# Substitutions in a minibinder against a Roseibacillus histidine phosphatase family protein

The target, a histidine phosphatase family protein from Roseibacillus, or possibly one domain of it: MELFLVRHGKAEDIAPDRTDAGRRLTSKGWKQARAVGRLLVELGHSPDLVLSSPRERARETAAGILHAAALPEQPVVQEWLDFHLHPETVMAELAALPAELERVVLVGHEPSFSALVNWLLGAEAGYCEMKKAALAHFQLAPPSRQGALLKMLVPPRVLIG

The starting minibinder, 83 residues long: MSIEEKIKDQKEKIEAVQEMIEDLKQALKAAKKIQKENGAGKDRRLKQKIRSLESWIEAMEKLLKVLKEELKELEEELKEENN

The two are predicted to dock like this:
């Protein structure tokens, strides 16, 4: 399995409904999301599945990725990608996916995504950091901590400047 | 962000969403052409693709409407600030 971790793009400070969950992407956030999708296609990693947290900014990031990859699907929302993500839950959910799903994108949040990256590396906290719209690529054989190989960590600056 | 900066950001978002809608409509048109050529009801995967594109276009058009209304509100706010 090829796992892609994407921190959501730049979001508005205040949602229209004034909730954190309702915060949407800025124009820069949409550019970042589409740049991630274009990079995945250019690298030959067009997604088979894009999973998103329930937060609007994550769903919009996932939509931008799917659009740039020319995929007609909408993002699939998963509650276990929201705040307080547990790394072992993530591995169990990925292991339960059909084996034919080779390229899986997860869109989520900090601090949990940096914690997940460090946990997959067998490291303590503070070694790797995921900036907004950053992309981390792991090869999982199988979906487990022991099966994880970091292939790439790309900061957003590389994607759009 | 200033009101002028918010207006600029909103216009850029509207343009991005409009581009996405047009791309989805072109994909839908192409998929419907193939369906007509192959005979309706024979290709379940193609039928599912068409339904997904229609649903996505509808969702994006709802977002576009909200963004345009918010732009009007921001432009009115700028007029009030300048008075």
């Amino acid at each position: 399995m090829e796992l892609f971790l994407v921190r959501h793009g730049k979001a508005e400070d205040i949602a229209p409904d004034r909730t954190d969950a309702g915060r949407r992407l800025t124009s820069k956030g949409w550019k970042q999301a589409r740049a991630v999708g274009r990079l995945l296609v250019e690298l030959g990693h067009s997604p088979d599945l894009v999973l998103s947290s329930p937060r609007e900014r994550a769903r919009e990031t996932a939509a931008g990725i799917l659009h740039a990859a020319a995929l007609p699907e909408q993002p699939v929302v998963q509650e276990w990608l929201d705040f307080h993500l547990h790394p072992e839950t993530v591995m169990a959910e990925l292991a339960a996916l059909p084996a034919e799903l080779e390229r899986v994108v997860l869109v989520g949040h900090e601090p949990s995504f940096s914690a997940l990256v460090n946990w997959l590396l067998g490291a303590e906290a503070g070694y790797c950091e995921m900036k907004k719209a950053a992309l981390a690529h792991f090869q999982l054989a199988p979906p487990s901590r022991q099966g994880a190989l970091l292939k790439m960590l790309v900061p957003p600056r590389v994607l759009i400047g | 962000m200033s009101i002028e900066e918010k207006i600029k950001d909103q216009k850029e978002k509207i343009e991005a969403v409009q581009e996405m809608i047009e791309d989805l409509k072109q994909a839908l048109k192409a998929a419907k052409k193939i369906q007509k050529e192959n005979g309706a009801g024979k290709d379940r995967r193609l039928k599912q693709k068409i339904r997904s594109l229609e649903s996505w276009i509808e969702a994006m058009e709802k977002l576009l409407k909200v963004l345009k209304e918010e732009l009007k509100e921001l432009e009115e706010e700028l007029k009030e600030e300048n008075n």

The binder lays two helices across the site. Helix 1 meets the target's Glu12, the stretch from Arg24 to Trp30, Arg34 and His67. Helix 2 covers the target's Ala63, Leu66, His67 and the loop from Pro72 to Gln74, and also reaches Arg24.

All structures and outcomes here come from computation, not from experiments. Each mutant is compared with the parent sequence, meaning the best design so far.

## S55Y + W56F + E70W

Is this mutant predicted to bind less or more avidly than the parent sequence?

Less avidly. In the parent's helix 2, Ser55 hydrogen-bonds to target Gln74, Trp56 lies between the target's His67 helix and Pro72 loop, and Glu70 pairs with target Arg24. The mutant cannot be placed reliably, so no single substitution can be blamed.

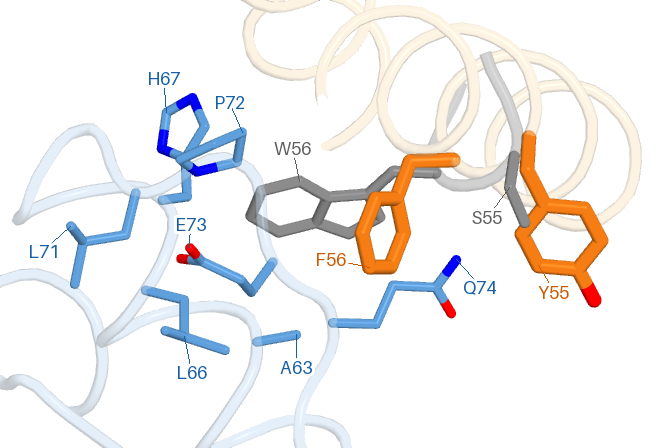
W56F and S55Y overlaid on the parent's pose near target His67, Pro72 and Gln74, with old side chains gray, new ones orange and target residues blue. In every panel, a dashed line is a polar contact in that particular model; the discussion ignores those that don't recur across predictions.

## D9L

What should we expect D9L to do to binding strength?

Probably weaken it greatly. Asp9, in helix 1, hydrogen-bonds to both the backbone and side chain of target Ser27. Leucine's side chain can do neither, which may be why no dependable pose emerges.

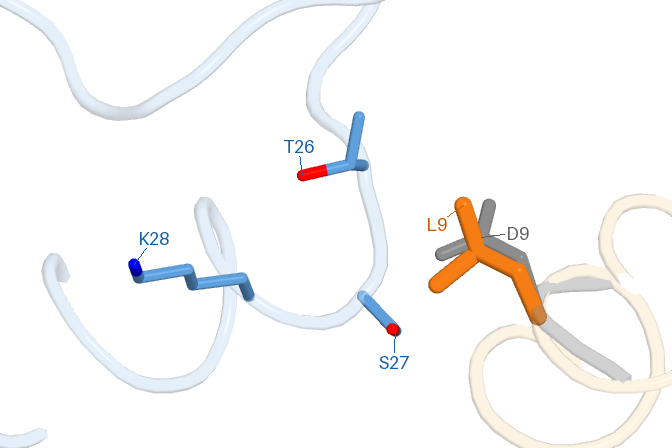
D9L overlaid on the parent's pose beside target Thr26, Ser27 and Lys28.

## M20L + K49F + S55Q

Do these substitutions weaken or strengthen the modelled grip?

They weaken it sharply. The parent's Met20 rests against target Trp30 and His67, while its Lys49 and Ser55 meet the Pro72 loop. Branched leucine may fit less well than flexible methionine, but the pose is uncertain and the effects are inseparable.

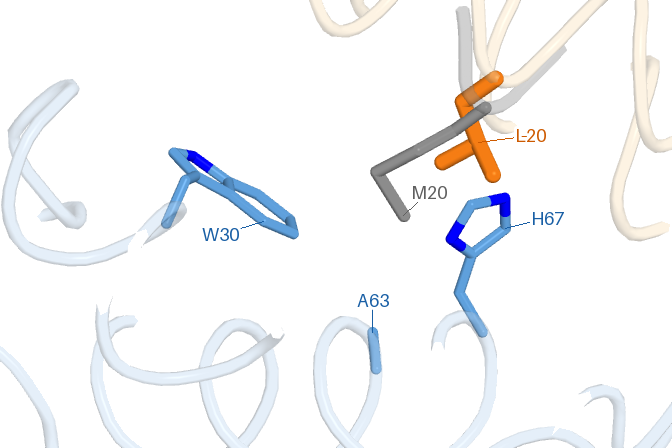
M20L overlaid on the parent's pose among target Trp30, Ala63 and His67.

## K13Q

Does K13Q make predicted binding less or more avid?

Far less avid. Lys13, in helix 1, forms a salt bridge with target Glu12, hydrogen-bonds to the Leu25 backbone and lies along Thr26, Ser27 and Trp30. The mutant has no reliable pose; shorter, neutral glutamine presumably cannot supply both charge and reach.

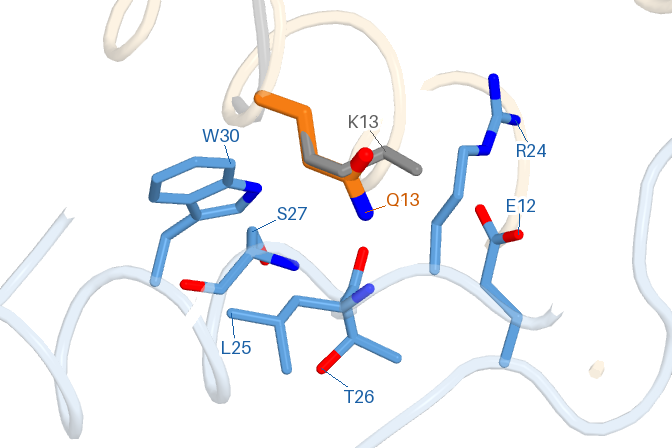
K13Q overlaid on the parent's pose near target Glu12, Leu25 and Trp30.

## E19T + D23S + E70W

How is binding expected to respond to this combination?

It probably weakens a great deal. The parent's Glu19 and Glu70 pair with target Arg34 and Arg24, and its Asp23 hydrogen-bonds to target His67. All these acids disappear together, and without a trustworthy pose it is unclear which loss matters.

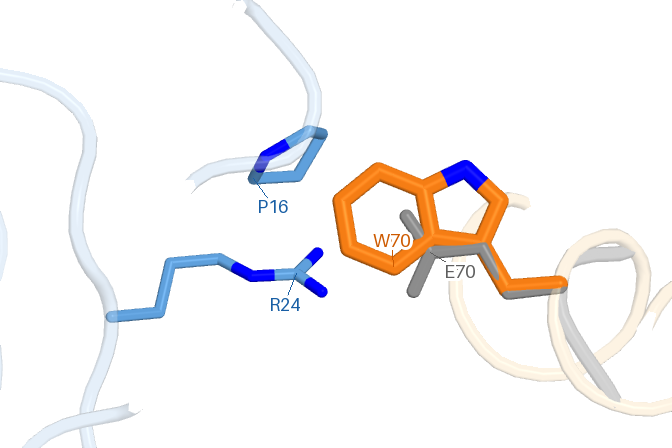
E70W overlaid on the parent's pose beside target Pro16 and Arg24.

## E12L + S52G

Does this pair loosen or tighten the predicted grip?

Neither: it is essentially unchanged, and the parent sequence stays. Binder Glu12 hydrogen-bonds to target Ser27, which leucine only brushes, so that bond seems dispensable. Binder position 52 merely grazes the Pro72 loop as either serine or glycine.

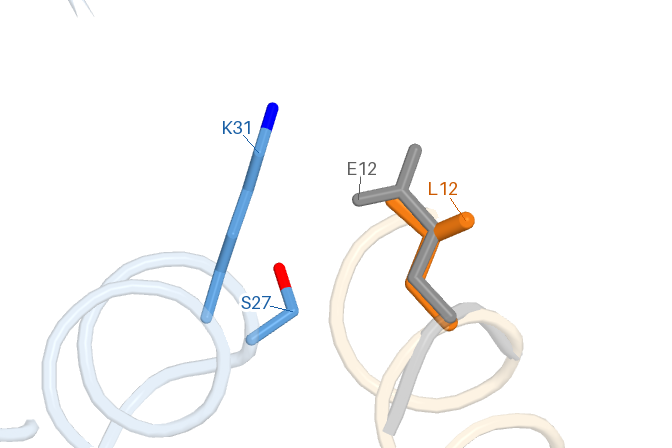
E12L beside target Ser27 and Lys31.

## K13E + L63P

Should this mutant bind less or more avidly?

Far less avidly, by prediction, and with no settled pose. Glutamate at binder position 13 would face target Glu12 with a like charge. Proline, replacing a leucine that skims target Trp30, could distort helix 2. Either might account for the loss.

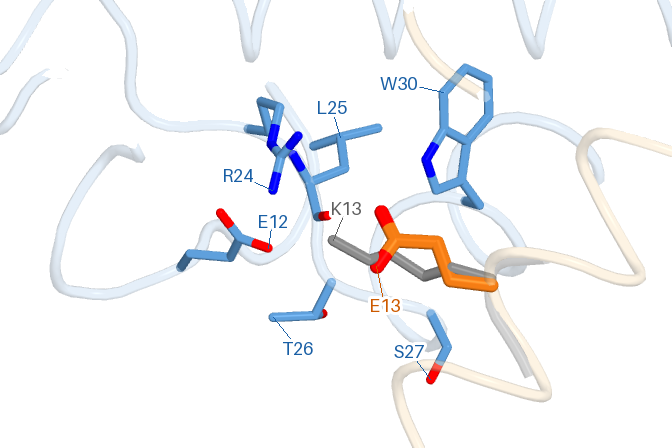
K13E overlaid on the parent's pose near target Glu12, Arg24 and Trp30.

## D9S + A16E + K49W

What is the expected effect of these substitutions on binding?

Probably a weakening. Serine may not reproduce binder Asp9's hydrogen bonds to target Ser27. However, binder Ala16 near target Arg34 and binder Lys49 against target Pro72 also grow larger, and the uncertain pose leaves the cause open.

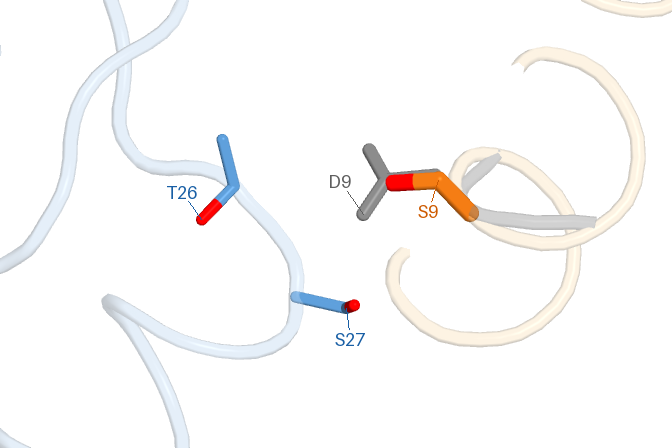
D9S overlaid on the parent's pose beside target Thr26 and Ser27.

## D9S + L63I

Is the computed grip weaker or stronger with this pair?

Much weaker. The binder again loses the carboxylate that holds target Ser27, while position 63, near target Trp30 and Glu60, takes a beta-branched residue less suited to a helix. Both could contribute, though no reliable pose shows how.

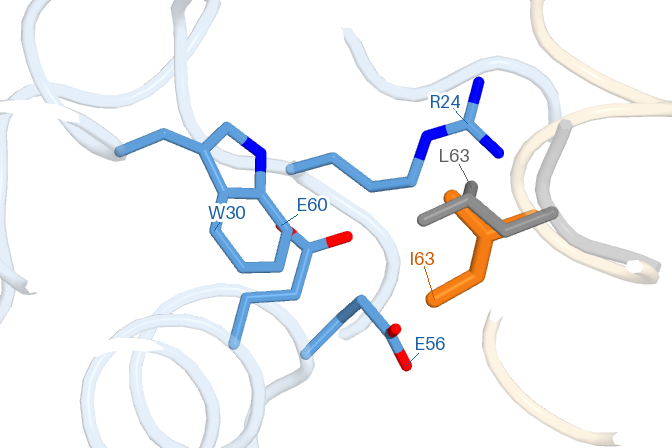
L63I among target Arg24, Trp30, Glu56 and Glu60.

## E19P + E70T

Is this mutant predicted to be a less or more avid binder?

Far less avid, and its placement is unresolved. The glutamates that pair with target Arg34 and Arg24 are gone, but the damage may instead be structural, since proline interrupts the backbone hydrogen bonding of helix 1.

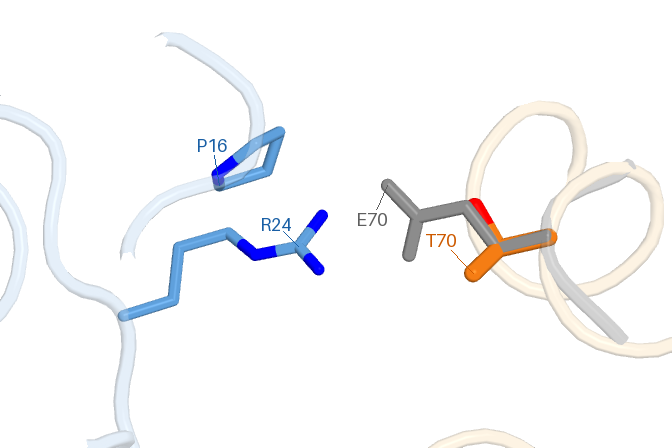
E70T overlaid on the parent's pose beside target Pro16 and Arg24.

## K13Q + D23E

What would we expect these two to do to binding strength?

Probably reduce it severely, as K13Q does alone. D23E keeps the charge facing target His67 and lengthens its reach, but evidently cannot make up for the missing lysine. No convincing pose is found.

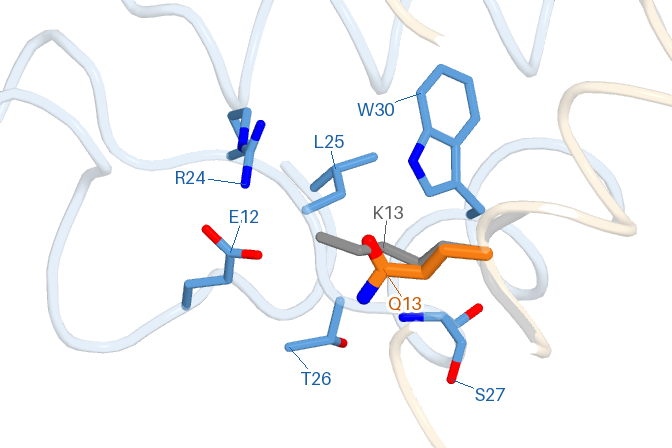
K13Q overlaid on the parent's pose near target Glu12, Ser27 and Trp30.

## A16V + S55V + E70F

Does this set weaken or strengthen the modelled hold?

It weakens it. The binder becomes more hydrophobic opposite target Arg34, Gln74 and Arg24, all polar residues. That may be a poor match, but the mutant's own contacts cannot be established.

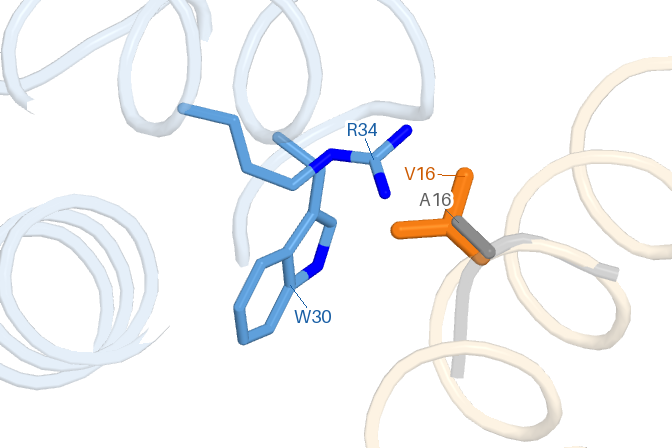
A16V beside target Trp30 and Arg34.

## A27W + W56F + E73I

Is predicted binding less or more avid with these substitutions?

Far more avid, and this mutant becomes the parent sequence. Binder Ala27 has no steady contact, whereas Trp27 reaches from helix 1 to target His67 and Ala70. Binder Phe56 keeps target Ala63, Glu73 and Gln74 but covers less than tryptophan. Binder position 73 makes no steady contact either way, and binder Leu63 now settles against target Trp30. The new aromatic packing is a plausible cause, although no mutant isolates it.

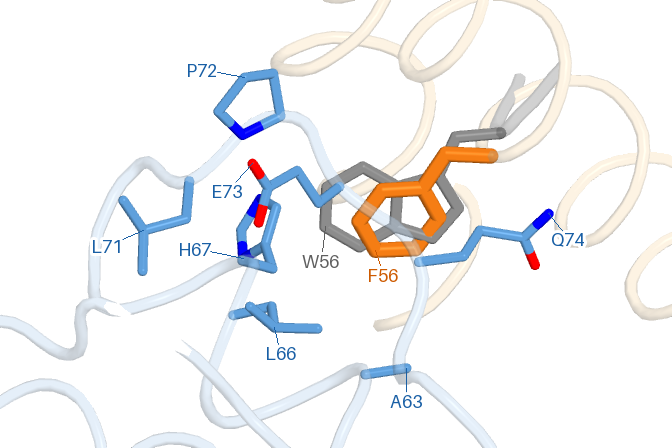
W56F among target Ala63, Leu66, His67 and the loop from Leu71 to Gln74.

## Q10H + M20H + S55H

What are these histidines expected to do to binding?

Probably weaken it greatly, so the parent sequence stays. Binder His20 touches target Ala63 and His67 but gives up methionine's contact with Trp30, which binder Leu63 also loses. Binder His55 drops the hydrogen bond to target Gln74, and His10 only grazes target Arg24. Uncovering Trp30 may be the main cost, even though binder Trp27 gains target Leu71.

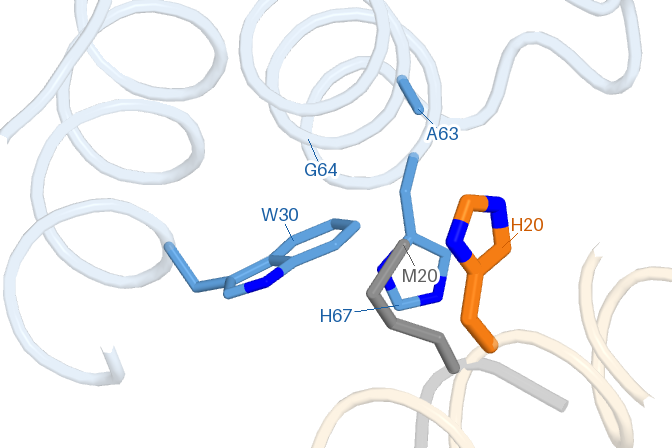
M20H among target Trp30, Ala63, Gly64 and His67.

## E70D

Does E70D loosen or tighten the computed grip?

It tightens it, and is carried forward. The shorter acid in helix 2 trades a salt bridge with target Arg24 for packing against target Pro16. Elsewhere, binder Val17 gains target Trp30, and binder Phe56 gains target Leu66 and Pro72. The binder's Asp9 and Lys13 no longer sit close to like charges, though its Glu19 loses target Arg34. This suggests a small reseating that favors packing over those salt bridges.

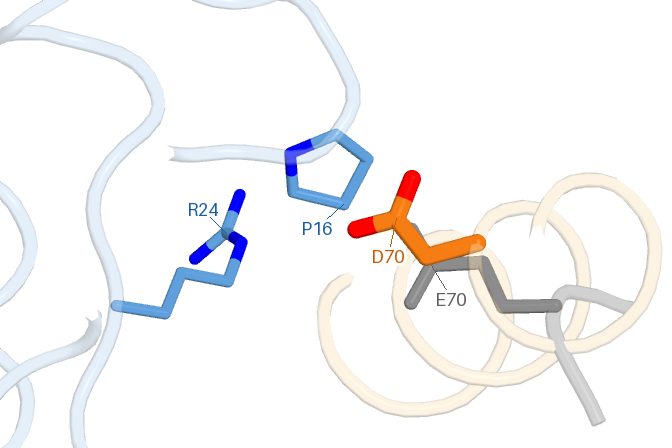
E70D beside target Pro16 and Arg24.

## K6R + S55G

Should we expect less or more avid binding from this pair?

More avid, and both join the parent sequence. Unlike Lys6, binder Arg6 lightly touches the target loop from Ile14 to Pro16. Binder Gly55 hydrogen-bonds to target Gln74 through the backbone, perhaps because glycine allows a closer approach. Either substitution could be responsible.

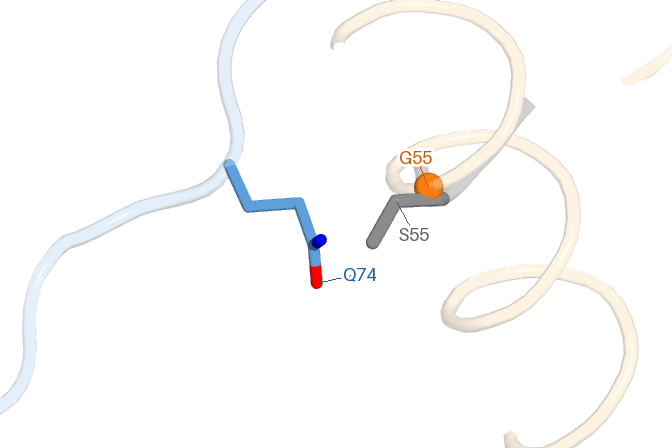
S55G beside target Gln74.

## D70E

What is restoring glutamate at position 70 expected to do to binding?

Probably weaken it, so Asp70 stays. Binder Glu70 regains the salt bridge with target Arg24 and keeps Pro16. However, binder Val17 loses target Trp30, binder Leu63 loses target Glu60, and binder Asp9 again nears the like charge of target Glu12. The longer acid apparently costs more across the interface than it gains locally.

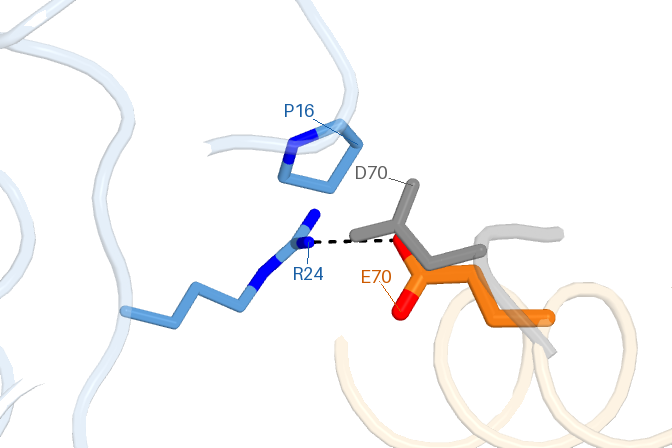
D70E beside target Pro16 and Arg24.

## K13Q + S52M + E80A

Does this combination weaken or strengthen the predicted grip?

It weakens it sharply, leaves no dependable pose and is not kept. Binder Ser52 now lies against target Pro72 and Glu73, where methionine might crowd, while binder Glu80 has no steady contact. Losing Lys13 is the likeliest cause, given the effect of K13Q alone.

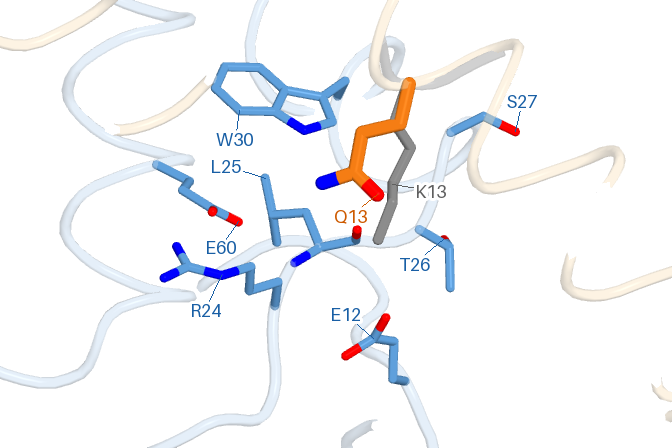
K13Q overlaid on the parent's pose near target Glu12, Leu25, Trp30 and Glu60.

## What does this target want from a binder?

The best design overall is: MSIEERIKDQKEKIEAVQEMIEDLKQWLKAAKKIQKENGAGKDRRLKQKIRSLEGFIEAMEKLLKVLKEDLKILEEELKEENN

It carries K6R + A27W + S55G + W56F + E70D + E73I, has a confidently modelled interface and is predicted to bind far better than the starting design.

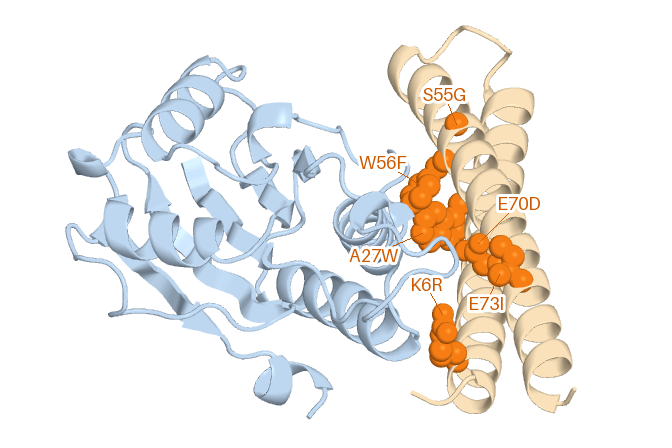
The whole final complex, with the target pale blue, the binder pale orange and side chains that differ from the start as orange spheres.

The predictions favor two polar anchors on helix 1: Asp9, hydrogen-bonded to target Ser27, and Lys13, reaching target Glu12 and the Leu25 backbone. A single substitution at either is enough for a large predicted loss.

They also favor hydrophobic cover for target Trp30, supplied by the binder's Val17, Met20 and Leu63. In the best design, binder Asp23 and a large aromatic at position 27 meet target His67, while binder Phe56 spans target Ala63, Leu66 and the Pro72 loop, with small residues beside it at 52 and 55. The evidence for these choices comes from contacts and combined substitutions, so it is less certain. At binder position 70, aspartate beats glutamate in both directions of the swap.

The predictions argue against removing either anchor and, more tentatively, against prolines within the helices, replacing Met20 or enlarging position 55. They also suggest that an extra salt bridge is not worth having if it costs packing elsewhere.